User: The target is beta-lactamase.

Target sequence: MFKEGSPIAYDAPAELKKWPSLKGERQKDRGPPYMVYNGTLADCVRELMGKPIKGISLYDIMTKPQAAFDQTVLSPGDAAEIAMRKDFPKA

Starting nanobody: QLQLVESGGGLVQAGGSMRLSCAASGSDIFNIMGWHRQAPGKQRELVAAIFNEYKYYDDSVKGRFTISRDNTKNTVYLQMNSLKVEDTAVYYCAREKFSHGTITLYWGQGTQVTVSS

The two are predicted to dock like this:
């Protein structure tokens, strides 16, 4: 996921979005994901990682590409990896 | 191809204990790993899940079941204590893999757990 040796810009803008669901599964035909939180990338990671594990898979973080990664959509797995970095800013 | 291999099911008396294992190919620390069960004529239900350091239990099993993980073996366990007849079901290991805004759910073949009174 992340390019080795590249710093993450934790202050970059980001949004936490939630997909519509039925029985805990994403329902793409019920519309696009909707914003439930916005802030910095670090804020969104902390917000997502605080969600209950049941249903956490319904969330994504939307952000812009950086030197460390090319993706604009970060999954809960990506957020967990970011949160485990030694340089991750604690709240 | 991801493969999930369950083991440890069988017959046990009510009040007994049993441990289920689920071996997965590849690392599972950044995916949700879980156990679901399906009793005859009922829908499959989530029993327990583990994601990073976090664990979830259905209320019907809290205090009796424990989910754990051995990251060196990519294996997830379900320790089931104080078993009840109502726990009788086929237990399925599941992996929720995240990719580009989508979720792919992988299932094991299931293992029968039968609790006799």
């Amino acid at each position: 996921m992340f390019k080795e040796g590249s710093p993450i810009a934790y202050d970059a803008p980001a949004e936490l979005k939630k997909w519509p669901s039925l029985k805990g599964e994403r329902q793409k035909d019920r519309g696009p994901p909707y914003m439930v939180y916005n802030g910095t990338l670090a804020d969104c990671v902390r917000e997502l990682m605080g969600k209950p594990i049941k249903g956490i898979s319904l969330y994504d973080i939307m952000t812009k590409p950086q030197a460390a990664f090319d993706q604009t959509v970060l999954s809960p797995g990506d957020a967990a990896e970011i949160a485990m970095r030694k340089d991750f800013p604690k709240a | 191809q991801l493969q999930l291999v369950e083991s440890g099911g069988g017959l046990v008396q009510a009040g007994g204990s049993m441990r289920l294992s689920c071996a997965a190919s590849g690392s599972d620390i950044f995916n949700i790993m879980g156990w679901h069960r399906q009793a005859p004529g009922k829908q499959r239900e989530l029993v327990a899940a583990i994601f990073n350091e976090y664990k979830y239990y259905d209320d019907s099993v809290k205090g009796r079941f424990t989910i754990s993980r051995d990251n060196t073996k990519n294996t997830v366990y379900l320790q089931m204590n104080s078993l009840k007849v109502e726990d009788t079901a086929v237990y399925y290991c599941a992996r929720e893999k995240f990719s580009h805004g989508t979720i792919t759910l992988y299932w094991g073949q299931g293992t029968q757990v039968t609790v006799s009174s």

All structures and binding effects here come from computation, not measurement. What does Y54R with Y56E do to the strength of the complex?

Expert: It is predicted to strengthen it greatly, and this candidate becomes the incumbent. In the binder's CDR2, Y54 rests against target M49, whereas R54 hydrogen-bonds to the backbone of target M49 and K51 and lies against I53. Binder Y56 contacts target I53 and K54, while E56 contacts target P52 and I53 and bonds to the I53 backbone. This target loop probably suits side chains that can pair with its backbone, though neither mutation can be credited alone.

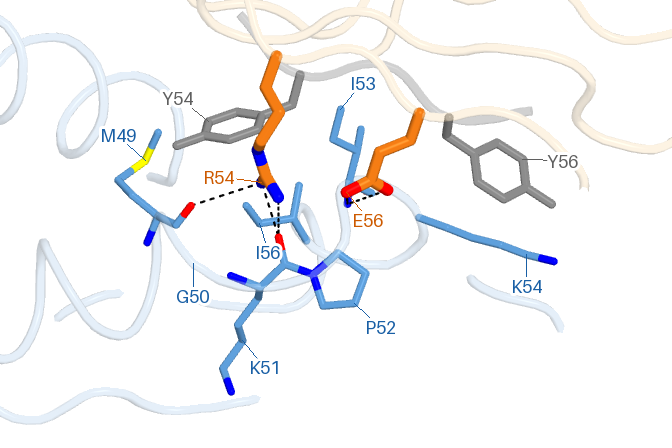
Y54R and Y56E beside target M49, K51, P52 and I53, with old side chains gray, new ones orange and target residues blue. These views use one predicted model apiece and draw its polar contacts as dashes; the text counts only contacts that most of the models share.

User: Does F30M with F98I make this nanobody a better binder?

Expert: No, a far worse one in the predictions. In CDR1, binder F30 covers target G77, A80, E81 and M84 along a helix, and methionine misses M84. In CDR3, isoleucine keeps F98's contacts with target S57 and P76 but loses S75 and G77. Broad rings may cover these surfaces better.

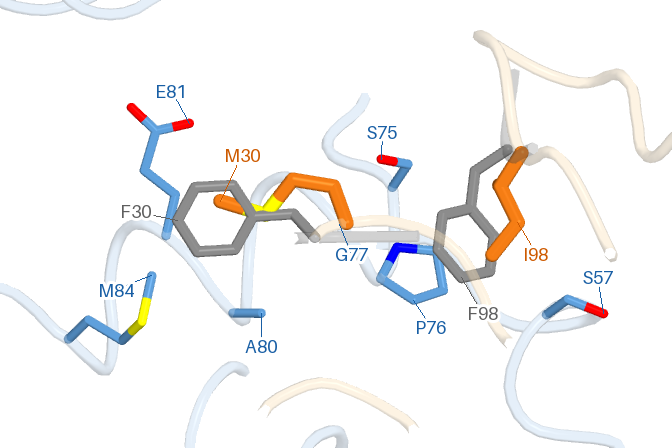
F30M and F98I with target S57, S75, P76, G77, A80 and M84.

User: Determine whether binding rises after E56G and T102V.

Expert: No, predicted binding falls sharply. Glycine removes the binder's E56 side chain and its backbone hydrogen bond, leaving only a graze of target I53. In CDR3, T102 leans on target K28, while valine finds no lasting partner. Binder I32 also loses target I53, and binder H100 its bond to the target's V73 backbone.

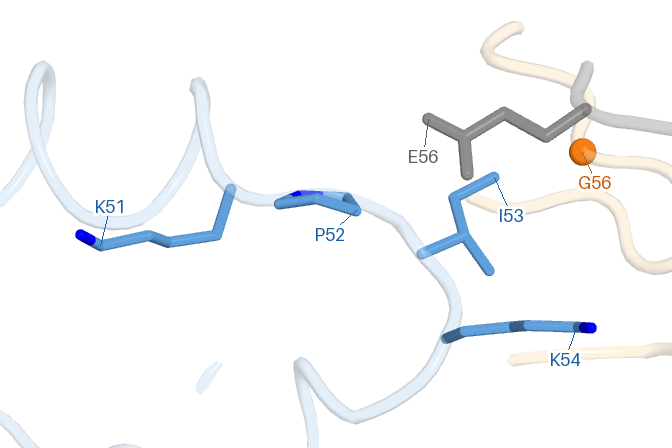
E56G beside target K51, P52, I53 and K54.

User: What do K55P and E56M do to the complex?

Expert: They are predicted to weaken it severely. Binder K55 only brushes target I53, while E56 bonds to that residue's backbone. The candidate cannot be placed reliably, so its new contacts are unknown. Proline may distort CDR2, and methionine lacks glutamate's hydrogen-bonding carboxylate.

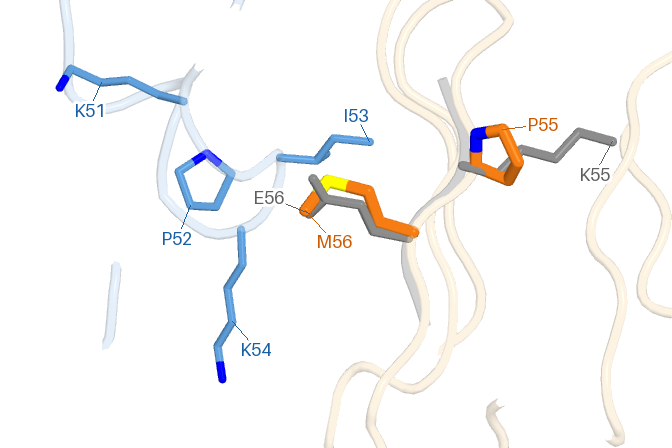
K55P and E56M, laid onto the earlier design's pose, near target K51, P52, I53 and K54.

User: Do R54D and E56Y make a better binder?

Expert: No, the prediction is a worse one. Binder D54 still meets target I53 but lacks arginine's bonds to the M49 and K51 backbone, plausibly because aspartate is short and cannot donate to carbonyls. Restoring binder Y56 gives contact with target I53 and K54 without a backbone bond.

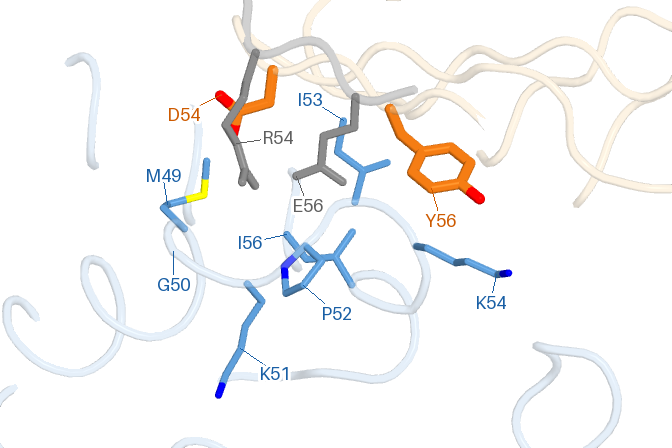
R54D and E56Y with target M49, K51, I53 and K54.

User: Determine whether binding rises after K55T and T102D.

Expert: Yes, it is predicted to rise, and both mutations join the incumbent. Binder position 55 skims target I53 before and after. In CDR3, D102 turns threonine's simple contact with target K28 into a salt bridge, although binder H100 loses its bond to target V73. Pairing with that loop lysine is the likely benefit, but the mutations are not tested separately.

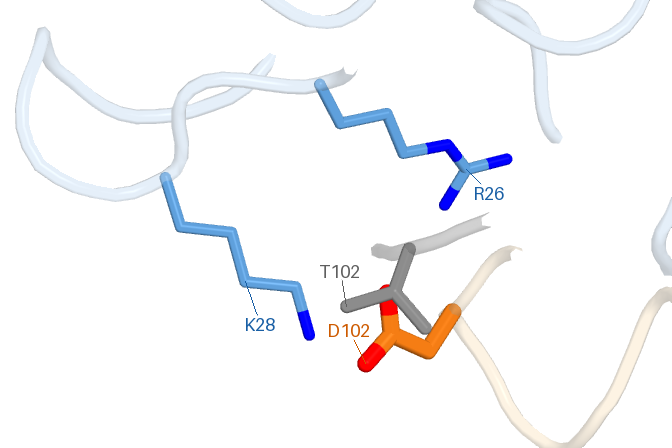
T102D beside target R26 and K28.

User: What do N52D and F98W do to the strength of the complex?

Expert: They weaken it, as modelled. In CDR2, N52 sits against target M49 and A80, whereas aspartate hardly reaches M49 and M84. Binder W98 retains target S75 and P76 but gives up S57 and G77, suggesting that the larger ring fits less well.

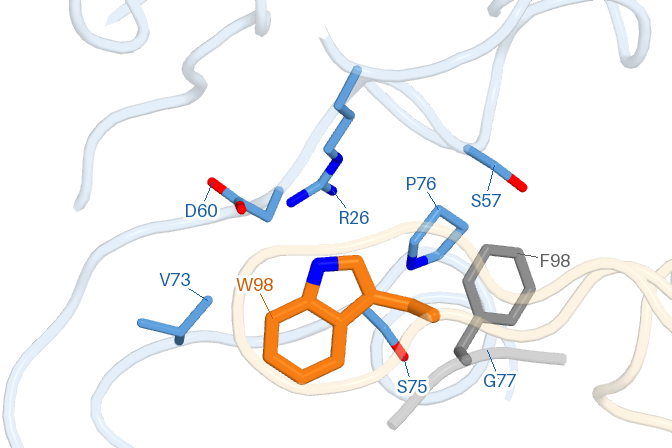
F98W among target S57, S75, P76 and G77.

User: Does F30P with L105V improve the binder?

Expert: No, it is expected to bind less well. Proline trades F30's broad coverage of the target helix for faint contact with G77, A80 and M84. In CDR3, L105 only grazes target E25 and valine has no stable contact, so the missing ring seems the likelier cause.

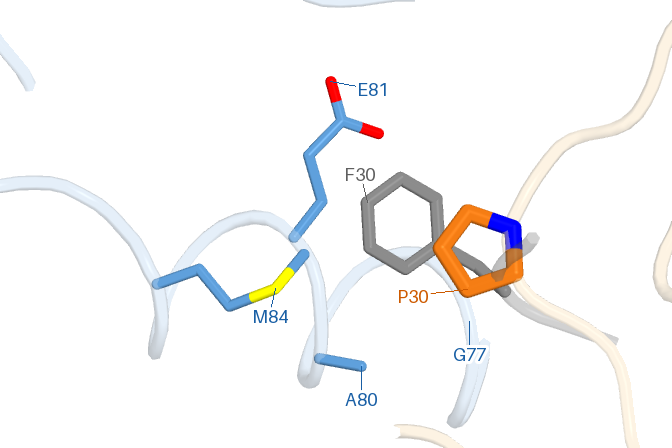
F30P beside target G77, A80, E81 and M84.

User: Determine whether binding rises after R54F and F98N.

Expert: No, computed binding falls steeply. No dependable arrangement of the complex emerges, so only the old contacts offer clues. Phenylalanine cannot supply R54's hydrogen bonds to the target backbone, and asparagine lacks the ring that binder F98 lays across target S57, S75, P76 and G77.

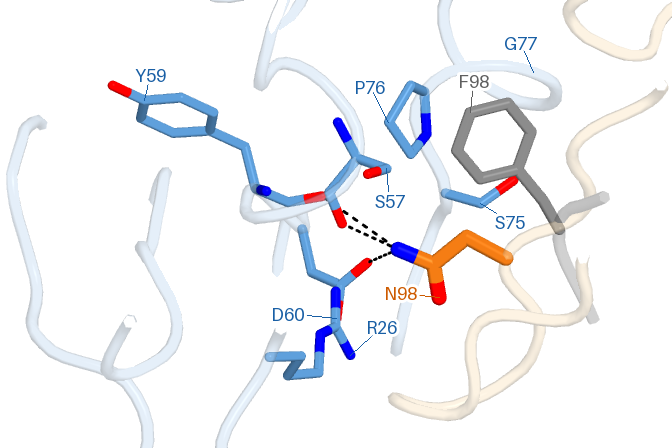
F98N with target S57, S75, P76 and G77.

User: What do F30G and R54N do to the complex?

Expert: They weaken it greatly in the predictions. Binder G30 scarcely meets target G77 and A80, and binder N54 keeps target I53 without the backbone bonds. Asparagine can donate hydrogen bonds but probably lacks the reach. The nanobody also shifts, and its L46, A49 and N52 come away from target K54, I53 and A80, respectively.

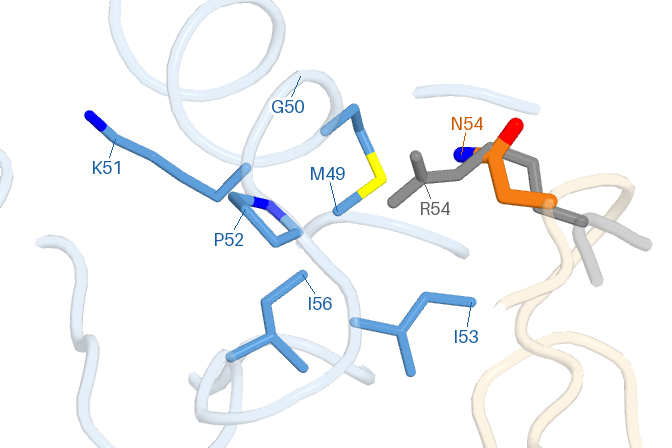
R54N near target M49, K51 and I53.

User: Do F30G and N52V make a better binder?

Expert: No, a worse one is predicted. Without its ring, binder position 30 retains only a trace of contact with target G77. Binder V52 touches target M84 in place of M49 and A80, which apparently does not make up for the uncovered helix.

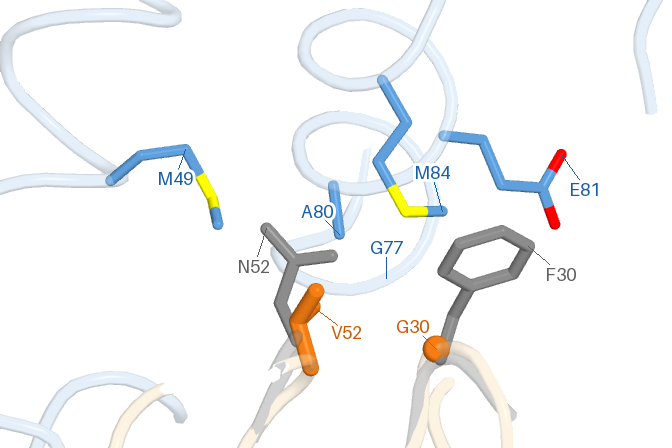
F30G and N52V with target M49, G77, A80, E81 and M84.

User: Determine whether binding rises after R54P and E96Q.

Expert: No, modelled binding falls a long way. In CDR3, Q96 preserves glutamate's hydrogen bond to target S57. Binder P54, however, forfeits the bonds to target M49 and K51 and only skims I53, while binder L46, A49 and N52 lose contacts too. That points toward the proline without isolating it.

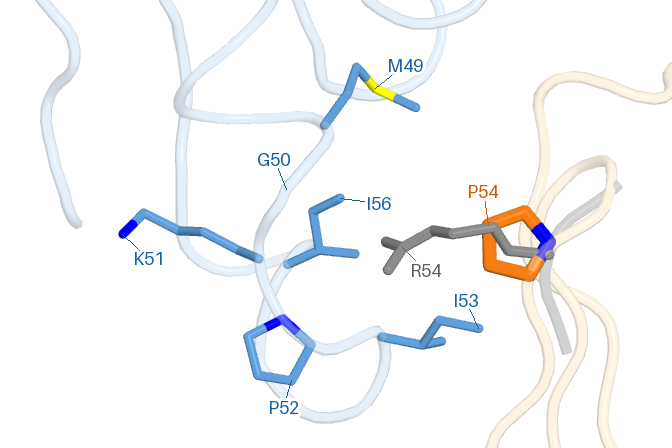
R54P beside target M49, K51 and I53.

User: What do E56S and E96S do to the strength of the complex?

Expert: They are predicted to weaken it severely. In the incumbent, these glutamates hydrogen-bond to the target's I53 backbone and to its S57. Serine may be too short to span either gap, but the candidate's placement is too uncertain to tell.

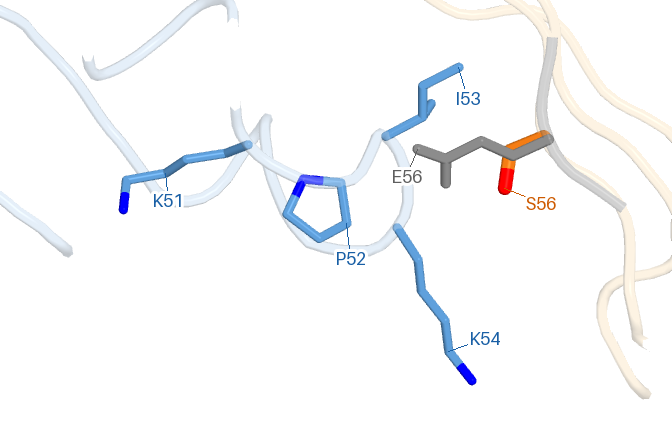
E56S, laid onto the earlier design's pose, near target K51, P52, I53 and K54.

User: Does I103V with L105T make a better binder?

Expert: Yes, by prediction it does, and this candidate becomes the incumbent. In CDR3, I103 lies against target R26 and S57, and valine keeps only R26. Threonine drops L105's faint contact with target E25. These contacts do not explain the gain.

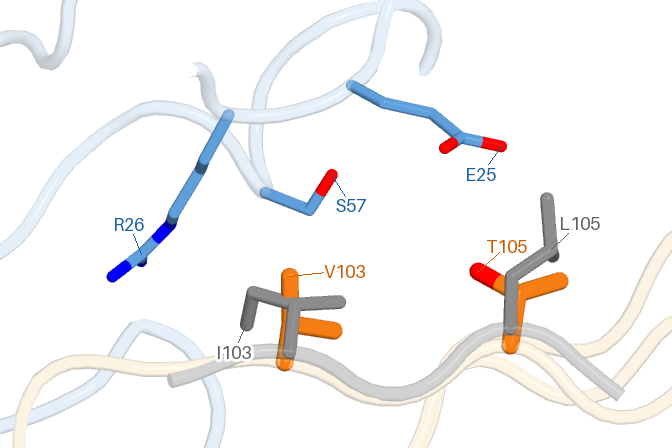
I103V and L105T with target E25, R26 and S57.

User: Determine whether binding rises after N52D and F98Y.

Expert: No, it is predicted to fall sharply. Binder position 52 moves from target A80 to M49, binder Y98 keeps all of phenylalanine's partners, and binder E56 even gains a bond to the target's K54 backbone. The contacts leave the drop unexplained, though burying a new charge or hydroxyl could be costly.

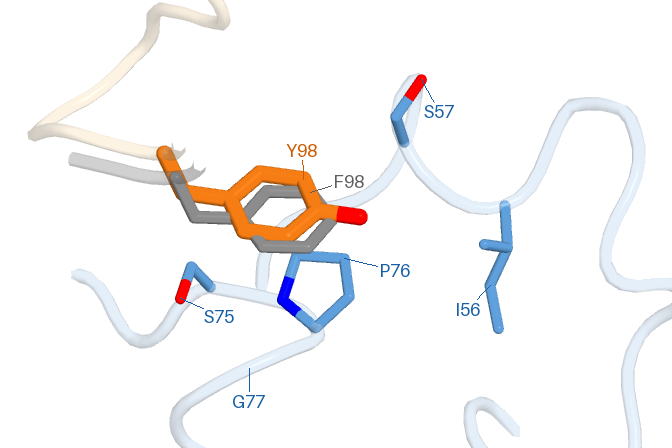
F98Y among target S57, S75, P76 and G77.

User: What do I32Q and F51Q do to the complex?

Expert: They greatly weaken the modelled complex. In CDR1, Q32 still meets target I53. In CDR2, F51 nestles among target M49, I53, I56, P76 and A80, and glutamine keeps only A80. New bonds from binder N52 and E56 to the target backbone apparently cannot repay the loss of that hydrophobic packing.

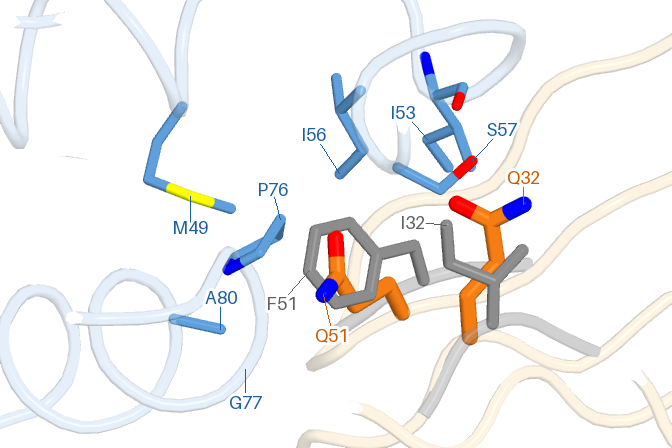
I32Q and F51Q with target M49, I53, I56, P76 and A80.

User: Do H100G and D102G improve the binder?

Expert: No, predicted binding is worse. The glycines remove H100's contact with target Q71 and D102's salt bridge to target K28, leaving binder G102 just brushing target R26. Binder V103 also loses target R26. Extra flexibility in CDR3 may add to the cost.

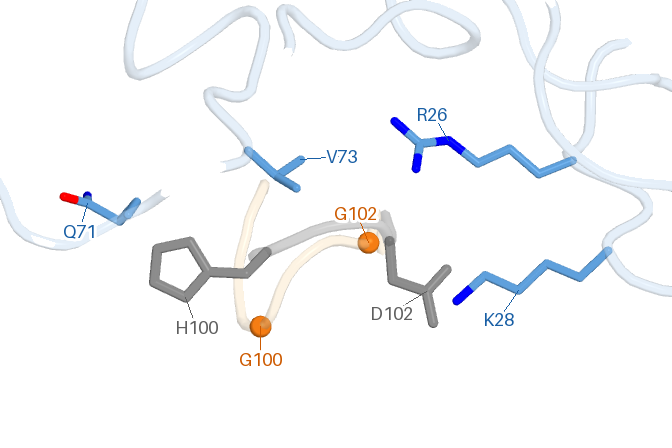
H100G and D102G with target R26, K28, Q71 and V73.

User: Determine whether binding rises after I32N and D102R.

Expert: No, it is expected to fall steeply. Binder R102 replaces the salt bridge with a positive charge close to target K28, which probably repels it. Binder N32 only grazes target I53 and I56, where isoleucine rests against I53. Binder F30 also loses target G77, and binder V103 loses target R26.

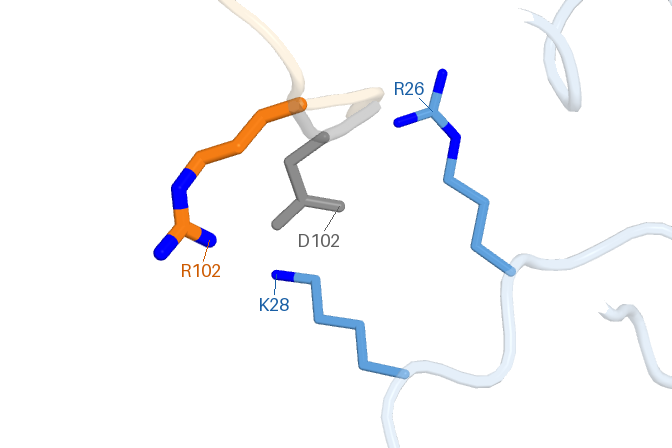
D102R beside target R26 and K28.

User: Which design is best overall, and what does this target want from a binder?

Expert: The best carries Y54R, K55T, Y56E, T102D, I103V and L105T, and is predicted to bind far better than the starting nanobody.

Final sequence: QLQLVESGGGLVQAGGSMRLSCAASGSDIFNIMGWHRQAPGKQRELVAAIFNERTEYDDSVKGRFTISRDNTKNTVYLQMNSLKVEDTAVYYCAREKFSHGDVTTYWGQGTQVTVSS

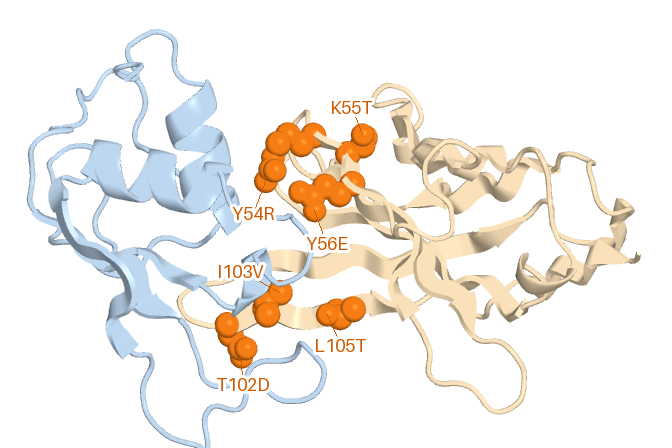
The whole final complex, with the target pale blue, the binder pale orange and side chains that differ from the start as orange spheres.

The predictions favor phenylalanine at binder positions 30, 51 and 98. F30 covers the target helix from G77 to M84, F51 sits in the hydrophobic patch around target I53 and I56, and F98 spans target S57 and S75 through G77. Binder I32 adds nonpolar contact with target I53.

Around these rings, they favor polar side chains with suitable reach and charge: binder R54 and E56 for the target backbone at M49, K51 and I53, a hydrogen-bonding partner such as binder E96 for target S57, and binder D102 opposite target K28. The smaller V103 and T105 in CDR3 are favored together, for unclear reasons.

Because the mutations come in pairs, each position's role is an inference. With that caution, the predictions argue against replacing the phenylalanines, even with other aromatics at 98, shortening binder R54 or E56, putting glycine or proline at contact positions, or facing target K28 with a positive charge.